Researcher: The target is a DUF2384 domain-containing protein from Mycobacteroides chelonae: MASGAVDAEPSLDPREVVMAQARMILGDPLAALVNGSLSEPADSGQRDVQFMRSSVALAAFRLVAERNGEGLAKNWLISANGMADEAPVDLLYQGRYSDVMAAAETLVLSQ

The starting binder is a nanobody, numbered sequentially along its chain: QVQLVESGGGLVQAGGSLRLSCAASGFTSSDYVTYWYRQAPGKEREWVAAIILSGGSTRYADSVKGRFTISRDNAKNTVYLQMNSLKPEDTAVYYCNVYEIFIDGPDRQYWGQGTQVTVSA

Predicted complex (target, then binder):
Amino acid sequence: MASGAVDAEPSLDPREVVMAQARMILGDPLAALVNGSLSEPADSGQRDVQFMRSSVALAAFRLVAERNGEGLAKNWLISANGMADEAPVDLLYQGRYSDVMAAAETLVLSQ
Amino acid sequence: QVQLVESGGGLVQAGGSLRLSCAASGFTSSDYVTYWYRQAPGKEREWVAAIILSGGSTRYADSVKGRFTISRDNAKNTVYLQMNSLKPEDTAVYYCNVYEIFIDGPDRQYWGQGTQVTVSA
């Protein structure tokens, strides 16, 4: 855990760790869009979905932010761009994780 | 300046419906997210629903899915929350919130004054 700031107990549930990272790095408004909730789901399957959404969101964000800055990366996440007019957060919500990463890579290569 | 004005709250019996409005003025950006939050007495403010201006996609908290619908009228620059099948646990002050992201600056958030929704058994 690079930041360690939100981890009250070391290396507990990775799904909780990734959600805490998403809230810290993206901020609560974007984390809520990515996951559809800031609340911890009771259902284990929904926790797995939240884990995947947050993990892919963070990976895409870091890739874009490293090259283009955090402001552009956040704006990119919510913007319906040339990729079928769907925002990356919508692709995440649909479970289209490889499409999100491909879009991030395309953006970075075109810059 | 950006201003957000909520309206449409009131007292309603369980099972009833209300439609909240968030009228916005003074925006200079066309790419932002509008949220509805609510805060019940003695509880923390919780997120309810969101609509992304770009593309118009929506999100809902699990507790309101299938009962609440967020929508936008771009001509009026107004976001709506249609609340159906209301339950006493929906009783809260409902707040409109707009989140703007800037490439070259800090994010900005704007909050309305809130509108009270009371659902009686």

Where do they meet?

Modeller: On a largely helical surface. The binder's V33 and I52 touch target L33, while its Y35 and Y99 meet target P29. CDR3 lies against target L72, K74, N75 and I78, and CDR2 reaches target D90. Every structure and outcome here is a computed prediction, untested by experiment.

Researcher: Could V33M/I52N/I103T cost the binder some grip?

Modeller: Yes, the predicted grip loosens sharply, with no reliable pose. Binder V33 and I52 cover target L33, and I103 rests on target L72 and N75. Two hydrophobic side chains turn polar, which may spoil that packing.

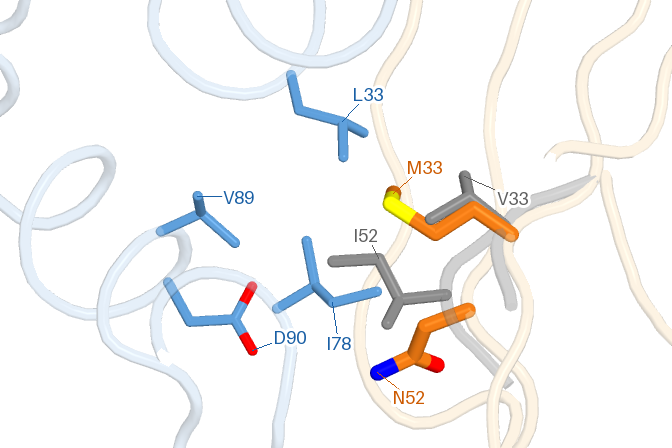
I52N and V33M overlaid on the earlier pose near target L33 and I78, with old side chains gray, new ones orange and target residues blue. Throughout, dashed lines are the polar contacts of just the one model drawn; the discussion ignores those that don't recur across predictions.

Researcher: I need something at least as good as the baseline. Does S57W/Y99F clear that bar?

Modeller: No, it is predicted to fall far short, without a settled placement. Tryptophan replaces the small hydroxyl bonding to target D90, and binder 99 loses its hydroxyl beside target P29 and L30. Either could matter.

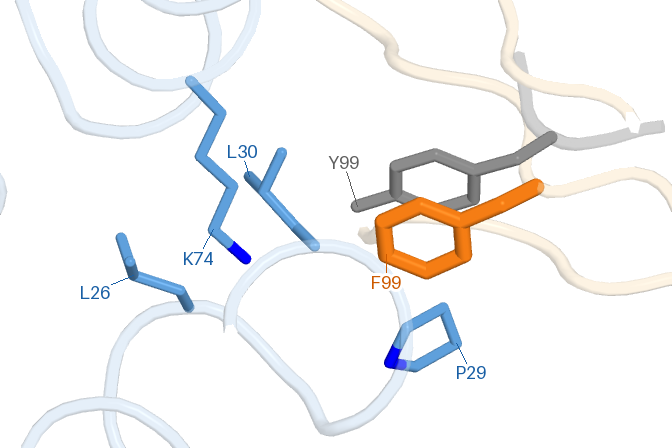
Y99F beside target P29 and L30.

Researcher: Does G55A/R59E/I103V reduce binding?

Modeller: Yes, predicted binding drops steeply and the docking becomes uncertain. In the baseline, binder R59 salt-bridges target D90, hydrogen-bonds to the backbone at L33 and V89, and leans on Y93. Glutamate would put acid against acid, a likely but unisolated cause.

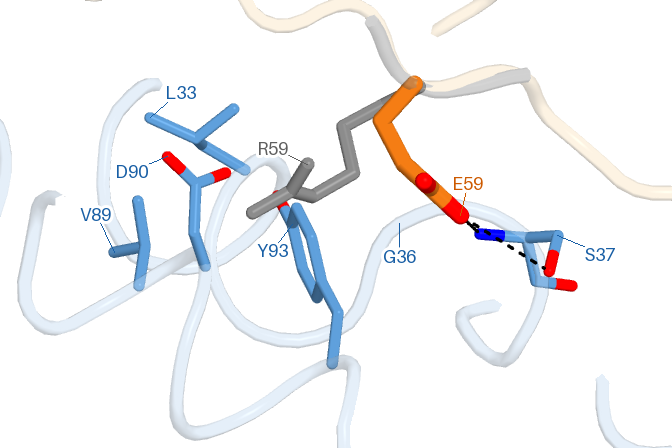
R59E near target L33, V89, D90 and Y93.

Researcher: Suppose someone swaps in G55V. Is that an upgrade?

Modeller: Yes, a large predicted upgrade, and the new baseline. In CDR2, glycine only grazes target A80, whereas valine nestles against A80 and A87, apparently filling spare room. Binder S54 also gains a hydrogen bond to target I78's backbone.

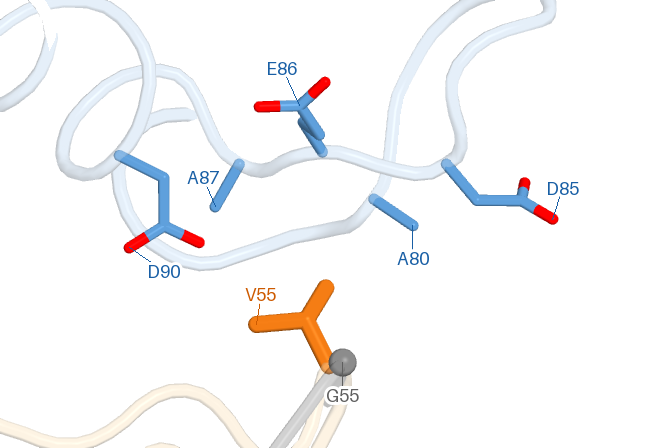
G55V beside target A80 and A87.

Researcher: Might Y35R/D107S loosen the hold?

Modeller: Yes, greatly, in a prediction with no dependable pose. Binder Y35 hydrogen-bonds to target P29's backbone and covers P29 and L33, probably an awkward place for a charge. Serine also gives up the salt bridge to target K74.

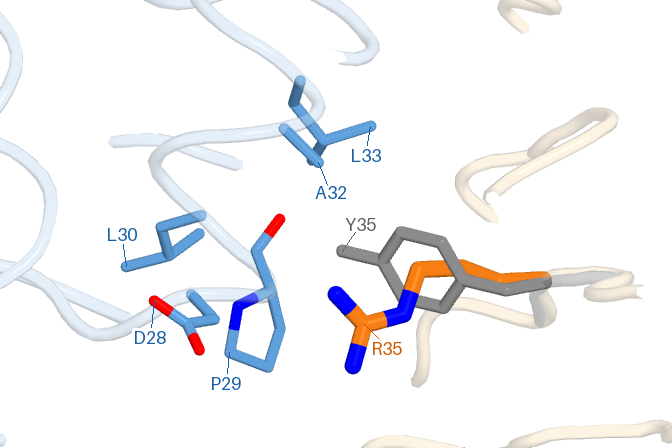
Y35R overlaid on the earlier pose near target P29 and L33.

Researcher: Does Y35I/I101E/I103M measure up to the baseline?

Modeller: No, it is modelled as far weaker, its position unresolved. Isoleucine cannot make binder Y35's side-chain hydrogen bond. Glutamate at 101 brings charge toward target L30 and I78, which nearby K74 may not offset.

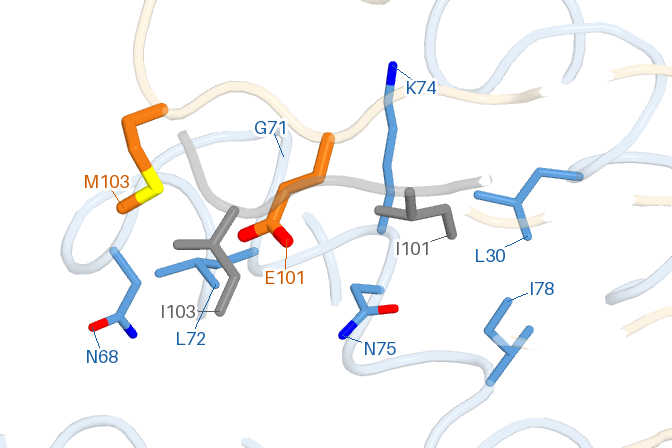
I101E and I103M near target L72, K74, N75 and I78.

Researcher: Does I101L/D107T weaken binding?

Modeller: Yes, the predicted loss is large. Leucine keeps target K74, N75 and I78 and adds a backbone hydrogen bond to N75, but loses L30. Threonine makes no lasting contact, and binder Q109 leaves target P29. The missing K74 salt bridge is a plausible contributor.

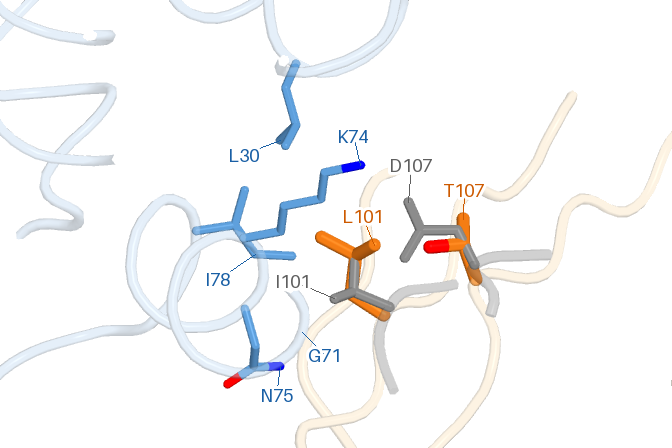
I101L and D107T near target L30, K74 and N75.

Researcher: Would R59S/Y99W be an upgrade?

Modeller: No, a major predicted downgrade, with no convincing complex. Serine lacks the reach and charge that binder R59 offers target D90. That loss could mask whatever tryptophan does beside target P29.

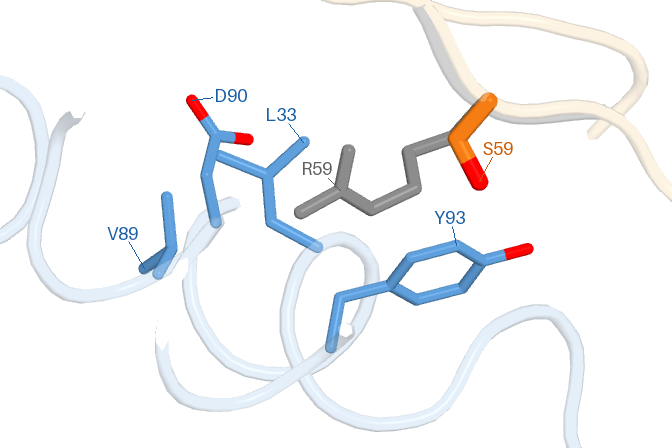
R59S overlaid on the earlier pose near target D90 and Y93.

Researcher: Could V33T/I52K/F102Y cost some grip?

Modeller: Yes, the computed grip largely goes, along with any clear pose. Binder F102 only brushes target G71, so I suspect the hydroxyl and charge introduced where V33 and I52 cover target L33.

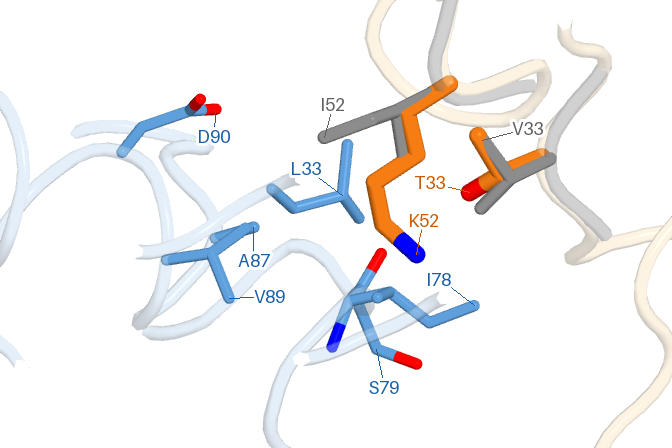
I52K and V33T overlaid on the earlier pose near target L33 and I78.

Researcher: Does Y35W clear the bar?

Modeller: Yes, it roughly matches the baseline in prediction, without replacing it. The larger ring keeps target P29 and L33 and adds A32 and L38. But the hydrogen bond to P29 disappears, as does binder R59's to target L33, so gains and losses may cancel.

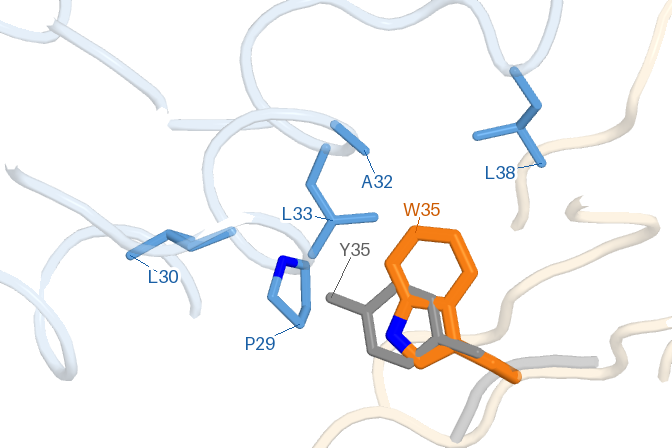
Y35W among target P29, A32, L33 and L38.

Researcher: Does D31Y/S57G/Y99P reduce binding?

Modeller: Yes, heavily, by a prediction that finds no trustworthy arrangement. Binder D31 has little contact to lose. Glycine, though, removes the hydrogen bond to target D90, and proline removes the aromatic ring over target P29, perhaps also distorting CDR3.

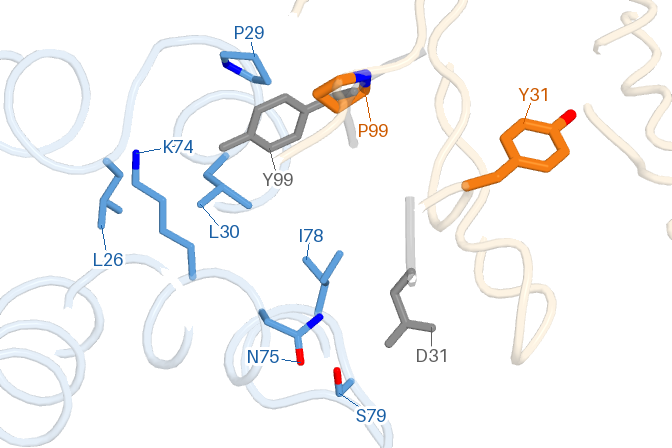
Y99P and D31Y overlaid on the earlier pose near target P29 and N75.

Researcher: Suppose we take I52F/I101D. Is that an upgrade?

Modeller: No, a steep predicted downgrade, with the pose in doubt. Phenylalanine may crowd target L33, while aspartate puts a short, charged group where binder I101 meets target L30 and I78.

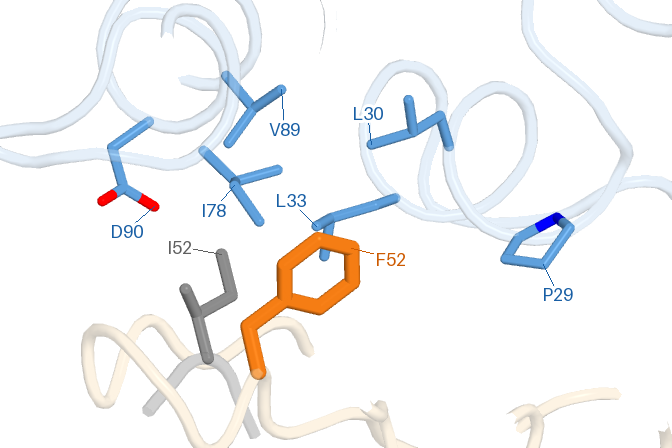
I52F near target L33 and I78.

Researcher: Could D31N/I52E/Y99E loosen the grip?

Modeller: Yes, severely in the model, leaving no firm placement. Acids replace the binder's contacts with target L33, P29 and L30. Burying charge against those nonpolar side chains is probably costly.

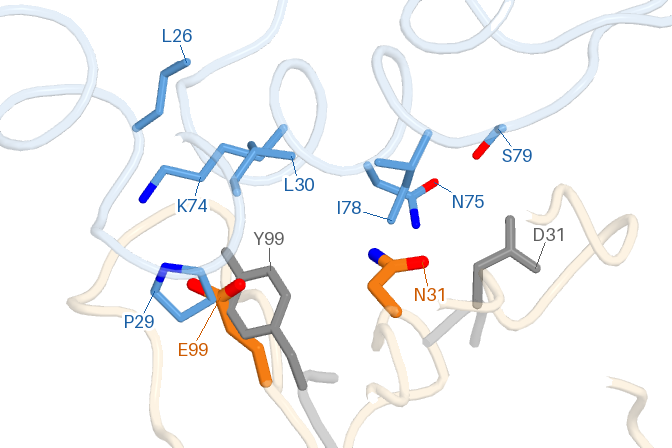
Y99E and D31N near target P29, L30 and N75.

Researcher: Is I101F/F102P at least as good as the baseline?

Modeller: Yes, it is predicted to surpass it, and becomes the baseline. Phenylalanine keeps target L30, K74, N75 and I78, while the binder backbone gains hydrogen bonds from 101 to target N75 and from 103 to target L72. Proline, like its predecessor, only skims target G71, but may stiffen CDR3. Their contributions cannot be separated.

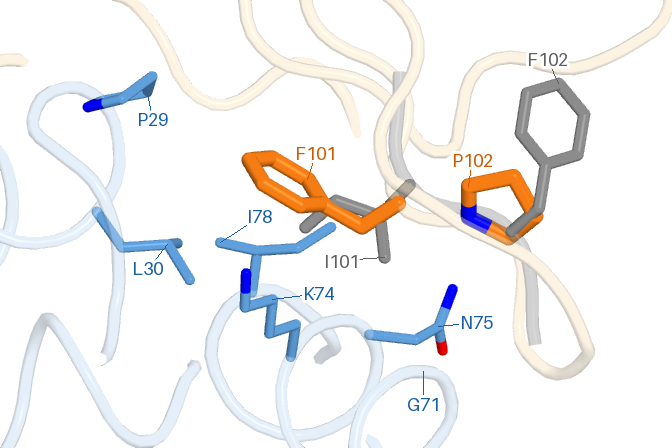
I101F and F102P near target G71, K74, N75 and I78.

Researcher: Does Y35H/Y99W/D107E reduce binding?

Modeller: No, predicted binding increases, and all three carry forward. Histidine preserves the hydrogen bond to target P29, tryptophan still covers that proline, and glutamate retains the K74 salt bridge. Binder W47, R59 and F101 newly touch target L38, G36 and P29, respectively, suggesting a snugger fit, although the L72 hydrogen bond goes. Tryptophan's acceptance here points to R59S as the earlier pairing's problem.

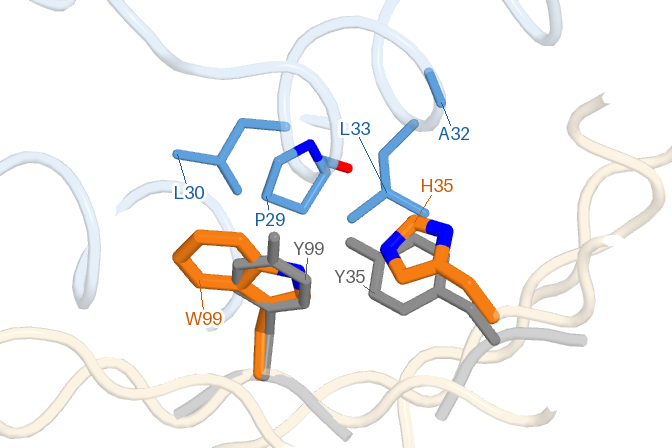
Y35H and Y99W near target P29 and L33.

Researcher: Would swapping in Y32L/A50S/I52L be an upgrade?

Modeller: No, a predicted downgrade. Binder 32 and 50 remain marginal contacts, and L52 adds target I78 to L33. Binder I103 regains its bond to target L72, but H35 loses its bond to target P29 and W47 leaves target A32, which may outweigh the gains.

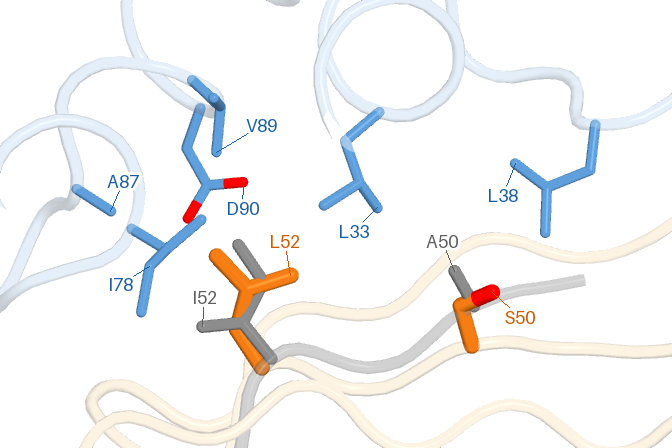
I52L and A50S near target L33 and I78.

Researcher: Could F101M cost some grip?

Modeller: No, the predicted grip stays about the same, and the baseline stands. Methionine keeps target K74 and N75 and adds G71, but loses P29, L30 and I78. Binder W99 picks up target L30 and K74, possibly compensating.

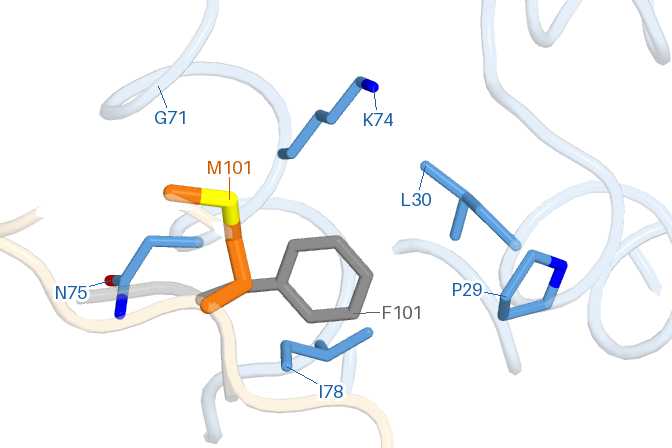
F101M near target G71, K74 and N75.

Researcher: Does F101Y/I103V clear the bar?

Modeller: Yes, it is predicted about level, so the baseline stays. Tyrosine keeps most of the ring's contacts, though not target P29. Valine loses target L72, binder H35 loses its hydrogen bond, and V55 gains target E86. The contacts don't clearly explain the tie.

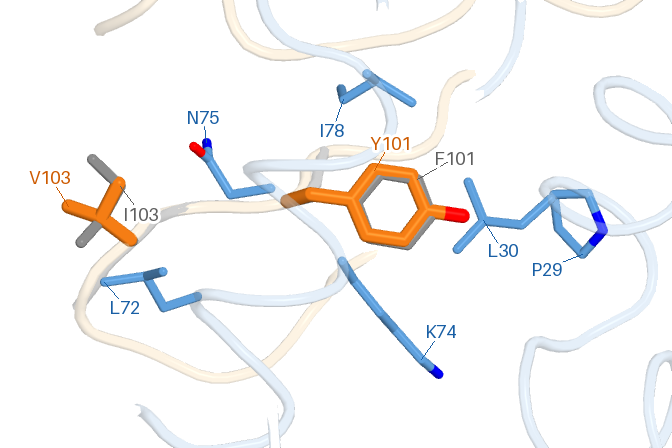
F101Y and I103V near target L72, N75 and I78.

Researcher: Which design is best overall?

Modeller: The one carrying Y35H/G55V/Y99W/I101F/F102P/D107E, predicted to bind far better than the start, with a confidently modelled interface: QVQLVESGGGLVQAGGSLRLSCAASGFTSSDYVTHWYRQAPGKEREWVAAIILSVGSTRYADSVKGRFTISRDNAKNTVYLQMNSLKPEDTAVYYCNVWEFPIDGPERQYWGQGTQVTVSA

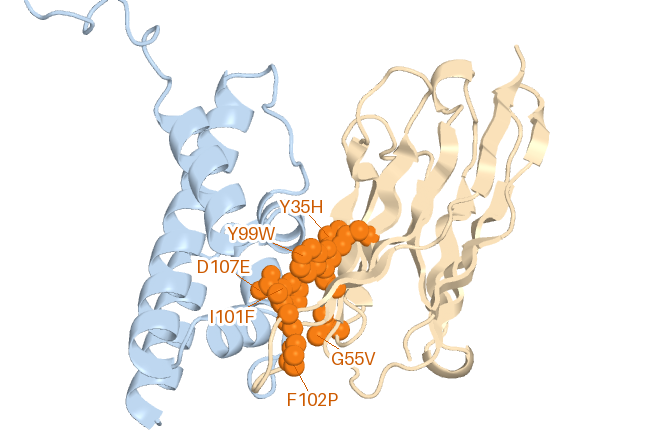
The final complex, target pale blue and binder pale orange, with side chains that differ from the start as orange spheres.

Researcher: What does this target want from a binder?

Modeller: The predictions favor hydrophobic cover with polar anchors. Target L33 suits the binder's branched V33 and I52, and target A80 suits V55, the only gain isolated to one substitution. Target P29 favors aromatic rings at binder 35 and 99, with histidine at 35 also bonding to its backbone. Binder 101 takes a large, uncharged side chain against target K74 and N75, with phenylalanine, methionine and tyrosine faring similarly, and I103 adds packing on target L72 and N75.

For anchors, they favor binder S57 and R59 facing target D90, and an acid at binder 107 facing target K74. They disfavor removing those anchors or placing charge at binder 35, 52, 99 or 101, though these warnings all come from combined substitutions.